User: The target is flavodoxin from Cryobacterium: MHARVVYDTTFGNTRTIAEVIAAELGQGTTTLSLGDLTDASLDGVDVLVVGCPINGWRPTERMQEFLHSLTPGSLTGVRAAAFDTRVKLFIHGDAAGKISHALHDAGATIVAKPQGFIVQGTEGPLAPGETGKAGAWAAFIGAELRATA

The starting minibinder has 94 residues: QSEEAEVEEQLEQLREENPEYAEMLEEIELDEEEILKEFKPEEFENEPGFDQMIEEAKQLAQAAKQQGYISQAIDIYLAVYFYYKYKEKKKAQQ

The predicted pose of the binder on its target:
């Protein structure tokens, strides 16, 4: 398994979630900020988890640019999942769902429902229990990967 | 002056002062009916202190705006705006 957790982050909360997911998926799983992305960054990746904060009701601008750069079929054979971080609000926009749809449209098989994680205030930190939820979500992904291998 | 009008004024001010967000706000306005169809306020409005939660959200949005966190301020003001629109629509159905 060659897995990567690709993320964009504004205040570091999404990076924290990405690191928890990578640790749970296994020793060979790496994280990658969109700011460090190169043309070769996804070469050989067979599992891709992607996340960013909700930023103006949608994914961050950098995440939107990344998703638009994906050519049709470029993720064929990739198994994927999406997440976002969000302010605790009674209604919110969507980033994880939009990321998930874009990955699927690029050819990926989606292996988990899009997942949101709560930040306190605007800057964080993550709400209590959210890193535990991230670990549990990543464990679910790991189980799905074994079942669909 | 109504609570809804105050939030609408804040969103309009943010749009005017930050033209890079004008297209995004316009797209959200076009999607308003779809957003309201999926809105499930019963998960929140029955909790004790919900009115305080609305006031805290407005304060958080203003603080975010003052810190230059424009997209975060927009997200929070939109949440309050959609809640007031939900209440207005629910009241009209009674």
């Amino acid at each position: 398994m060659h897995a990567r957790v690709v993320y964009d982050t504004t205040f570091g909360n999404t990076r924290t979630i990405a690191e928890v997911i990578a640790a749970e998926l296994g020793q060979g799983t790496t994280t990658l900020s969109l700011g460090d992305l190169t043309d070769a960054s996804l070469d050989g990746v067979d599992v891709l988890v992607v996340g960013c904060p909700i930023n103006g009701w949608r994914p961050t601008e950098r995440m939107q640019e990344f998703l638009h750069s994906l050519t049709p079929g470029s993720l064929t054979g990739v198994r994927a999942a999406a997440f976002d971080t969000r302010v605790k609000l009674f209604i919110h926009g969507d980033a994880a769902g939009k990321i998930s749809h874009a990955l699927h449209d690029a050819g990926a098989t989606i292996v988990a429902k899009p997942q949101g994680f709560i930040v306190q205030g605007t800057e964080g930190p993550l709400a209590p229990g959210e890193t535990g939820k991230a670990g549990a979500w990543a464990a679910f992904i790991g189980a799905e990967l074994r079942a669909t291998a | 002056q109504s609570e809804e009008a105050e939030v609408e004024e804040q969103l309009e001010q943010l749009r005017e002062e930050n033209p890079e967000y004008a297209e995004m706000l316009e797209e959200i306005e076009l999607d308003e009916e779809e957003i309201l169809k999926e809105f499930k306020p019963e998960e929140f409005e029955n909790e004790p202190g919900f009115d305080q939660m609305i006031e805290e959200a407005k304060q958080l949005a203003q603080a975010a705006k003052q810190q230059g966190y424009i997209s975060q301020a927009i997200d929070i003001y939109l949440a309050v705006y959609f809640y007031y629109k939900y209440k207005e629509k629910k009241k009209a159905q009674q």

Where do they meet?

Reply: The binder's second, third and fourth helices and their connecting loops face target loops around Phe11, Trp57, Phe90 and Thr122. All structures here, and all verdicts on whether a mutation strengthens, weakens or maintains binding, are computed rather than measured. Each design is compared with its parent, the best design so far.

User: What happens with glutamate in place of Ala64 in helix 3 and serine in place of Asp75 in helix 4?

Reply: The design is predicted to bind far worse, with no reliable placement. Binder Ala64 only grazes target Thr122, while Asp75 hydrogen-bonds to the backbone of target Gly56 and Trp57. Serine may be too short to do that, but either mutation could be responsible.

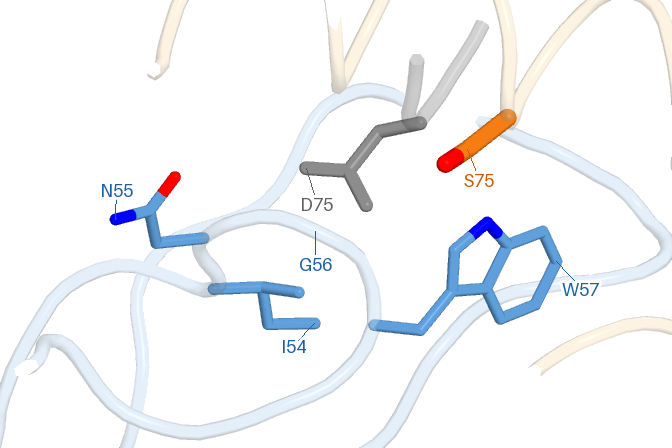
Serine (orange) in place of Asp75 (gray), with target Asn55, Gly56 and Trp57 (blue). Only one of the repeated predictions is pictured each time, with dashes for its possible hydrogen bonds; a bond that most other predictions lack is treated as absent in the text.

User: And isoleucine in place of Tyr69, in the loop before helix 4?

Reply: It ranks about the same, so the parent stays. Isoleucine keeps the packing against target Phe11 and Glu123 and adds Thr122, but loses the hydrogen bond to Glu123. A new one from binder Gln67 to target Thr122 may compensate.

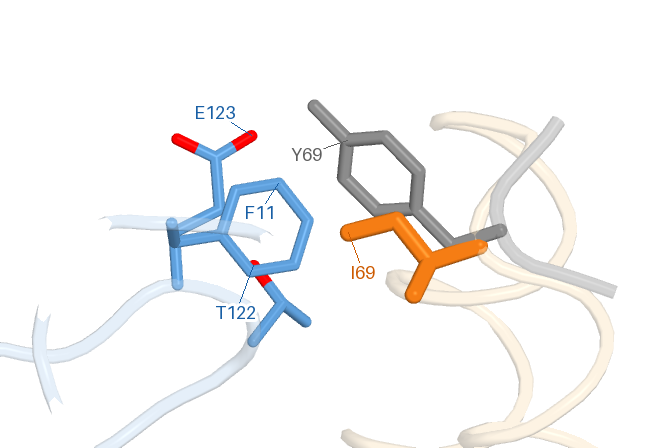
Isoleucine in place of Tyr69, with target Phe11, Thr122 and Glu123.

User: Histidine in place of Gln72, in helix 4?

Reply: That is a predicted loss. Glutamine touches target Phe11 and Thr122, histidine only Thr122. The previous design also loses this Phe11 contact without falling behind, so the stiffer ring may simply fit less well.

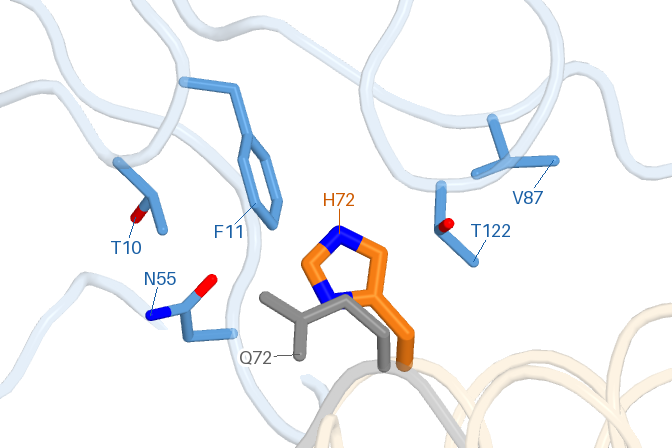
Histidine in place of Gln72, with target Phe11, Asn55 and Thr122.

User: What about leucine in place of Phe82, further along that helix?

Reply: This design is predicted to bind better and becomes the parent. Both side chains rest against target Trp57 and Ile91. The contacts alone don't explain the gain, though a smaller, flexible hydrophobic group may settle there more easily.

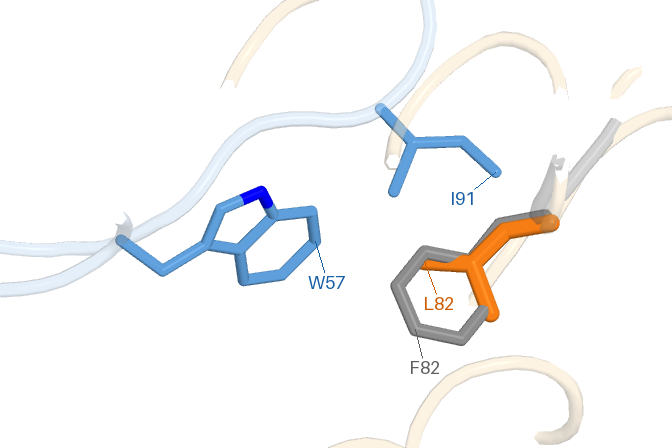
Leucine in place of Phe82, with target Trp57 and Ile91.

User: Asparagine in place of Ala79, one turn earlier?

Reply: It ranks far lower, without a dependable pose. Alanine sits against target Leu89, Phe90 and Ile91, where a larger, polar amide would probably be buried without hydrogen-bond partners.

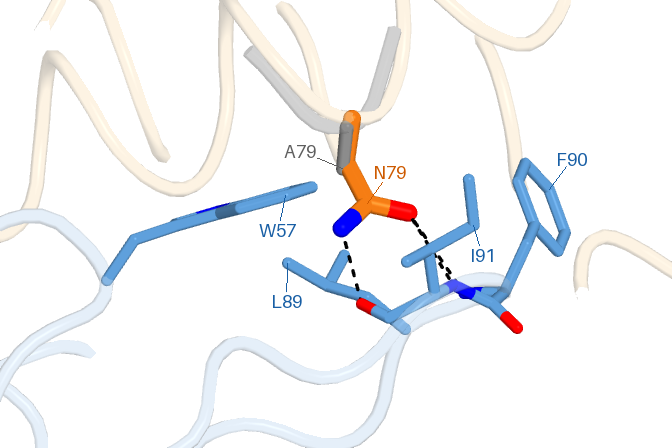
Asparagine in place of Ala79, with target Trp57, Leu89, Phe90 and Ile91.

User: How about methionine in place of both Glu27 in helix 2 and Ile54 in helix 3?

Reply: The predicted loss is large, and the docking becomes uncertain. In the starting design, binder Glu27 forms a salt bridge with target Arg58, and binder Ile54 meets target Phe90. Removing the charge or reshaping the packing could each matter.

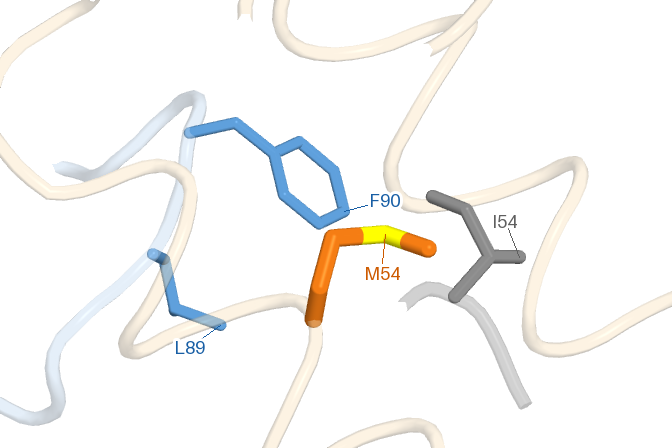
Methionine in place of binder Ile54, overlaid on the earlier pose, with target Leu89 and Phe90.

User: Threonine in place of Ser71 and phenylalanine in place of Tyr83, both in helix 4?

Reply: The prediction is essentially level, and neither is kept. Threonine retains serine's contact with target Asn55 and adds a hydrogen bond to it. Either ring at binder position 83 meets target Phe90, suggesting that tyrosine's hydroxyl is dispensable.

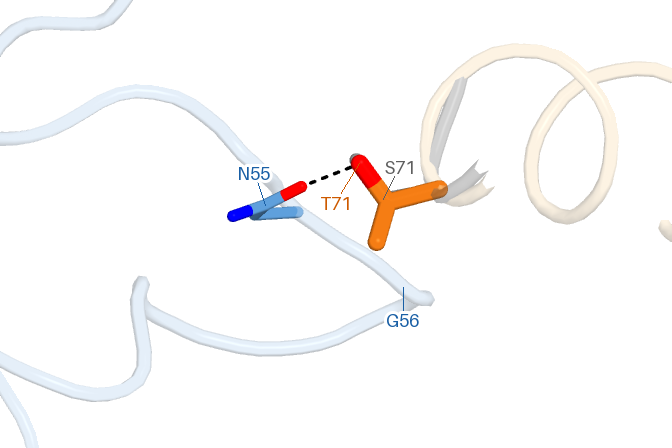
Threonine in place of Ser71, with target Asn55 and Gly56.

User: What does methionine in place of binder Ile54 do alone?

Reply: It comes out far behind in the prediction, again with no trustworthy pose, so this mutation suffices for a large loss. Target Phe90 seems to suit compact, branched isoleucine better than a longer, flexible chain.

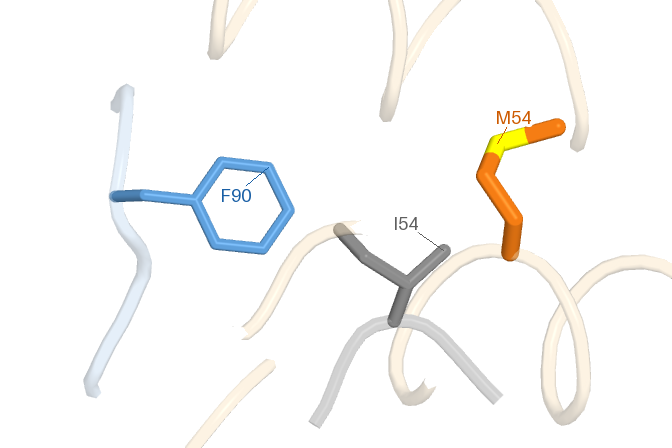
Methionine in place of binder Ile54, overlaid on the earlier pose, with target Phe90.

User: Valine in place of Ile28 in helix 2, with histidine in place of Leu82?

Reply: The modelled interaction gets weaker. Valine still reaches target Trp57 and adds Gly56, while histidine keeps Trp57 but loses Ile91. A polar ring may suit that hydrophobic patch poorly, though its effect isn't isolated. A new salt bridge from binder Asp31 to target Lys98 doesn't rescue the design.

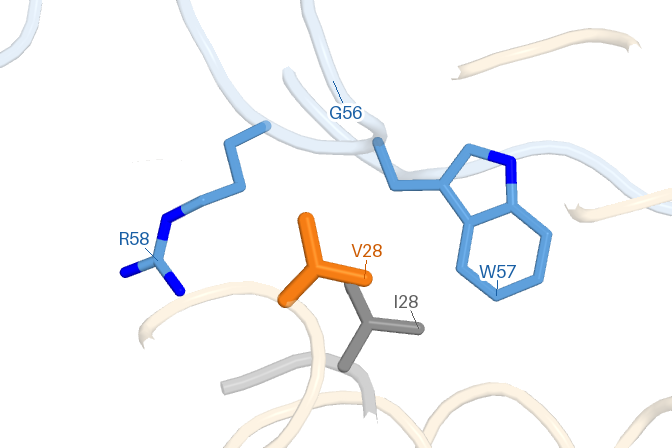
Valine in place of Ile28, the old binder overlaid on the new pose, with target Gly56, Trp57 and Arg58.

User: Threonine in place of Ser71, now with arginine in place of Gln72?

Reply: The pair ranks lower. Threonine adds contact with target Gly56; arginine exchanges target Phe11 for Val87 and hydrogen-bonds to the Thr122 backbone. Since threonine is tolerated in an earlier design, the long, charged arginine is the likelier cause.

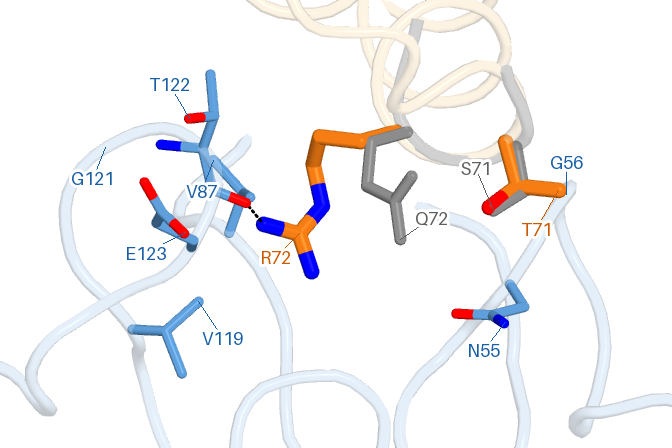
Arginine in place of Gln72 and threonine in place of Ser71, with target Asn55, Gly56, Val87 and Thr122.

User: And isoleucine in place of Ala79?

Reply: It is predicted to bind far worse, and no convincing complex emerges. Isoleucine matches the greasy character of target Leu89, Phe90 and Ile91, so its bulk is probably the trouble in alanine's small space.

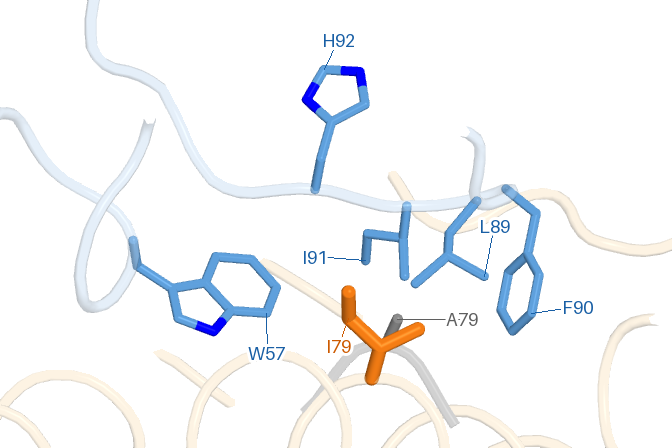
Isoleucine in place of Ala79, with target Trp57, Leu89, Phe90 and Ile91.

User: Alanine in place of Gln72 and isoleucine in place of Leu78, both in helix 4?

Reply: This brings a large predicted loss and leaves the pose unresolved. Alanine removes the reach toward target Phe11 and Thr122, while isoleucine shifts the branching beside target Trp57. Their effects can't be separated.

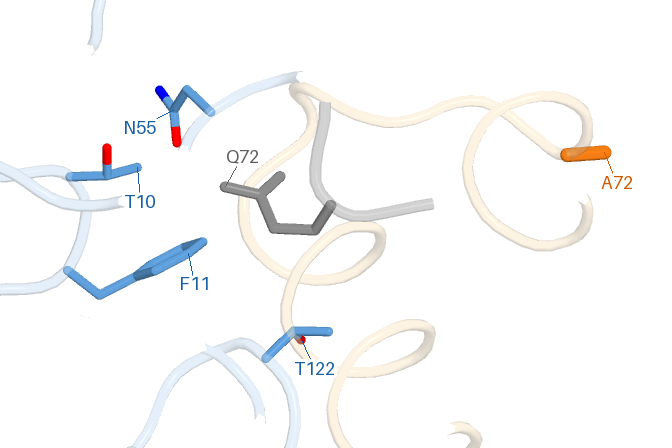
Alanine in place of Gln72, overlaid on the earlier pose, with target Phe11, Asn55 and Thr122.

User: Glutamine in place of Met24 in helix 2, plus phenylalanine in place of Leu78?

Reply: The design comes out behind in the prediction. Methionine lies against target Gly56, whereas glutamine only brushes Arg58 and Glu61. Phenylalanine keeps contact with target Trp57, but binder Ile28 loses it amid wider repacking. Either mutation may disturb the fit.

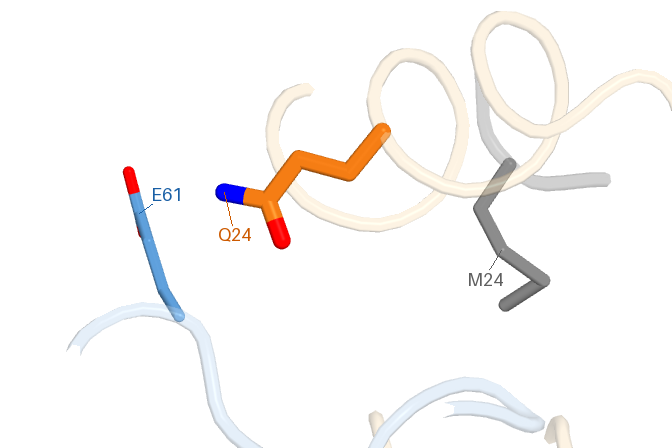
Glutamine in place of Met24, the old binder overlaid on the new pose, with target Glu61.

User: What about alanine in place of Ser71 and tyrosine in place of Ile76, in helix 4?

Reply: The modelled interaction gets stronger, and both join Leu82 in the parent. Alanine still touches target Asn55. Where isoleucine meets target Leu89, tyrosine reaches Val87 and hydrogen-bonds to Thr122, and binder Gln72 gains a hydrogen bond to target Asn55. A ring with a polar tip plausibly suits this mixed surface, but the credit belongs to the pair.

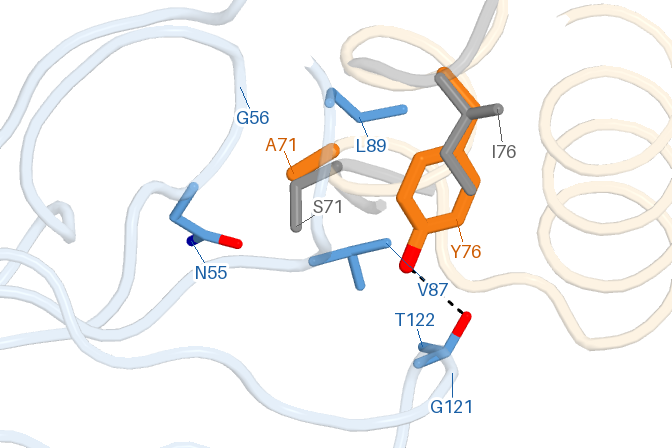
Tyrosine in place of Ile76 and alanine in place of Ser71, with target Asn55, Val87, Leu89 and Thr122.

User: Leucine in place of the loop residue Glu47, with serine in place of Ala71?

Reply: Predicted binding holds steady, and the parent stays. Leucine gives up glutamate's contact with target Phe90. Serine keeps target Asn55 and adds a backbone-to-backbone hydrogen bond with Gly56. These effects may be small or may cancel.

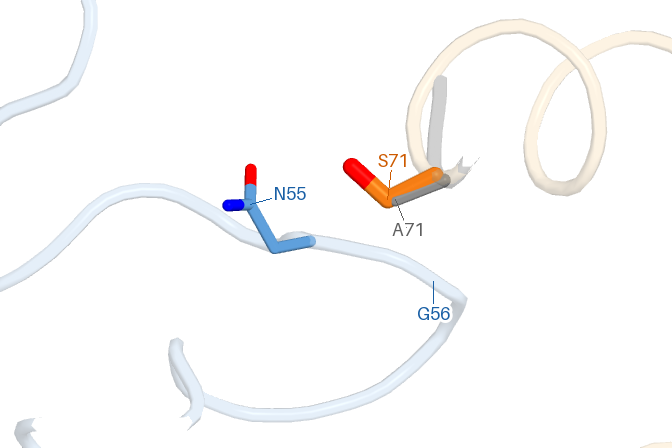
Serine in place of Ala71, with target Asn55 and Gly56.

User: Proline in place of Ala79?

Reply: It is a predicted gain and is carried forward. In this parent alanine touches only target Leu89, while proline also reaches Trp57, Phe90 and Ile91. Proline often strains helices, but its compact nonpolar ring apparently fills a space that suits neither asparagine nor isoleucine.

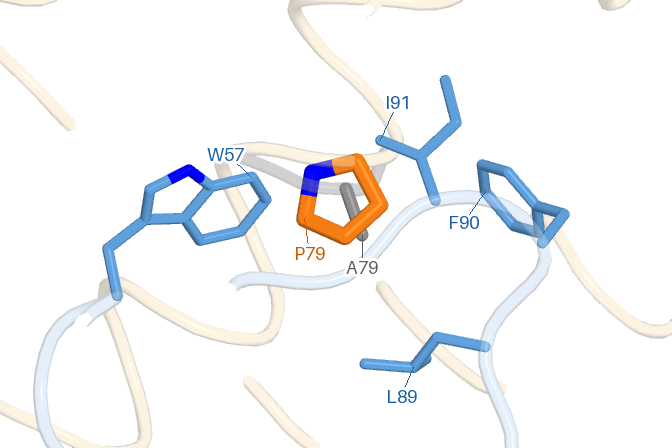
Proline in place of Ala79, with target Trp57, Leu89, Phe90 and Ile91.

User: Tyrosine in place of Phe39, in helix 2?

Reply: The design ranks far lower. Phenylalanine contacts target Ile91 and His92; tyrosine contacts Phe90 and Ile91 and hydrogen-bonds to the His92 backbone. Nearby packing shifts, with binder Phe44 losing target Ile91, but the contacts don't clearly explain so large a drop.

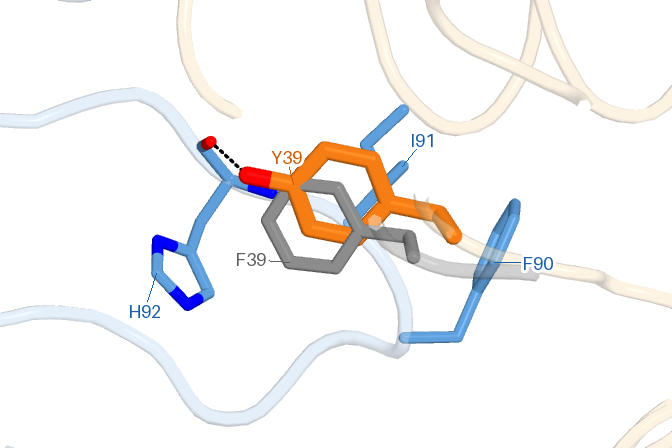
Tyrosine in place of Phe39, with target Phe90, Ile91 and His92.

User: And glutamate in place of Leu82?

Reply: The modelled interaction gets much weaker. Leucine spans target Trp57 and Ile91, while glutamate retains only Ile91. Placing a charge against this hydrophobic patch is probably costly, consistent with the histidine design.

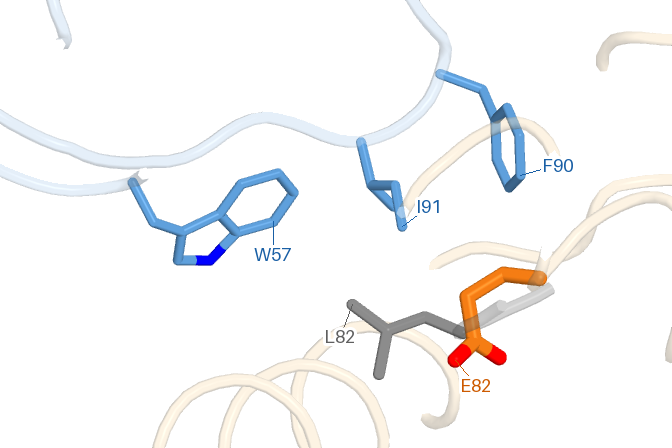
Glutamate in place of Leu82, with target Trp57, Phe90 and Ile91.

User: Which design is best overall?

Reply: The binder carrying Ala71, Tyr76, Pro79 and Leu82 has a confidently modelled interface and is predicted to bind far better than the start: QSEEAEVEEQLEQLREENPEYAEMLEEIELDEEEILKEFKPEEFENEPGFDQMIEEAKQLAQAAKQQGYIAQAIDYYLPVYLYYKYKEKKKAQQ

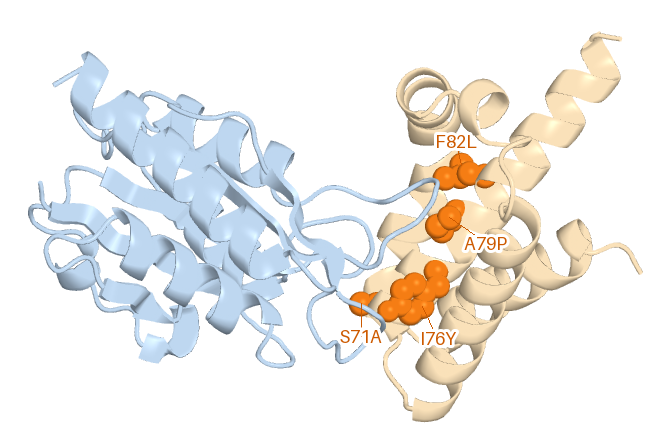
The final complex, with the target pale blue, the binder pale orange and side chains that differ from the start as orange spheres.

User: What does this target want from a binder?

Reply: The predictions favor closely fitted hydrophobic cover for target Trp57 and the loop from Leu89 to His92. On the binder, that means compact proline at 79 and leucine at 82, supported by Met24 and Leu78 against target Trp57. Binder Phe39, Phe44, Phe50, Met53 and Ile54 surround the target's Phe90 loop.

They also favor a polar edge: binder Asp75 bonding to the backbone of target Gly56 and Trp57, Gln72 to target Asn55, and Tyr76, introduced together with Ala71, to target Thr122. Binder positions 69, 71 and 83 appear more forgiving.

They disfavor bulky or polar residues at binder position 79, negative charge at 82, methionine at 54, tyrosine at 39, and histidine or probably arginine at 72. An extra hydrogen bond is no guarantee of a predicted gain, so preserve the nonpolar fit first.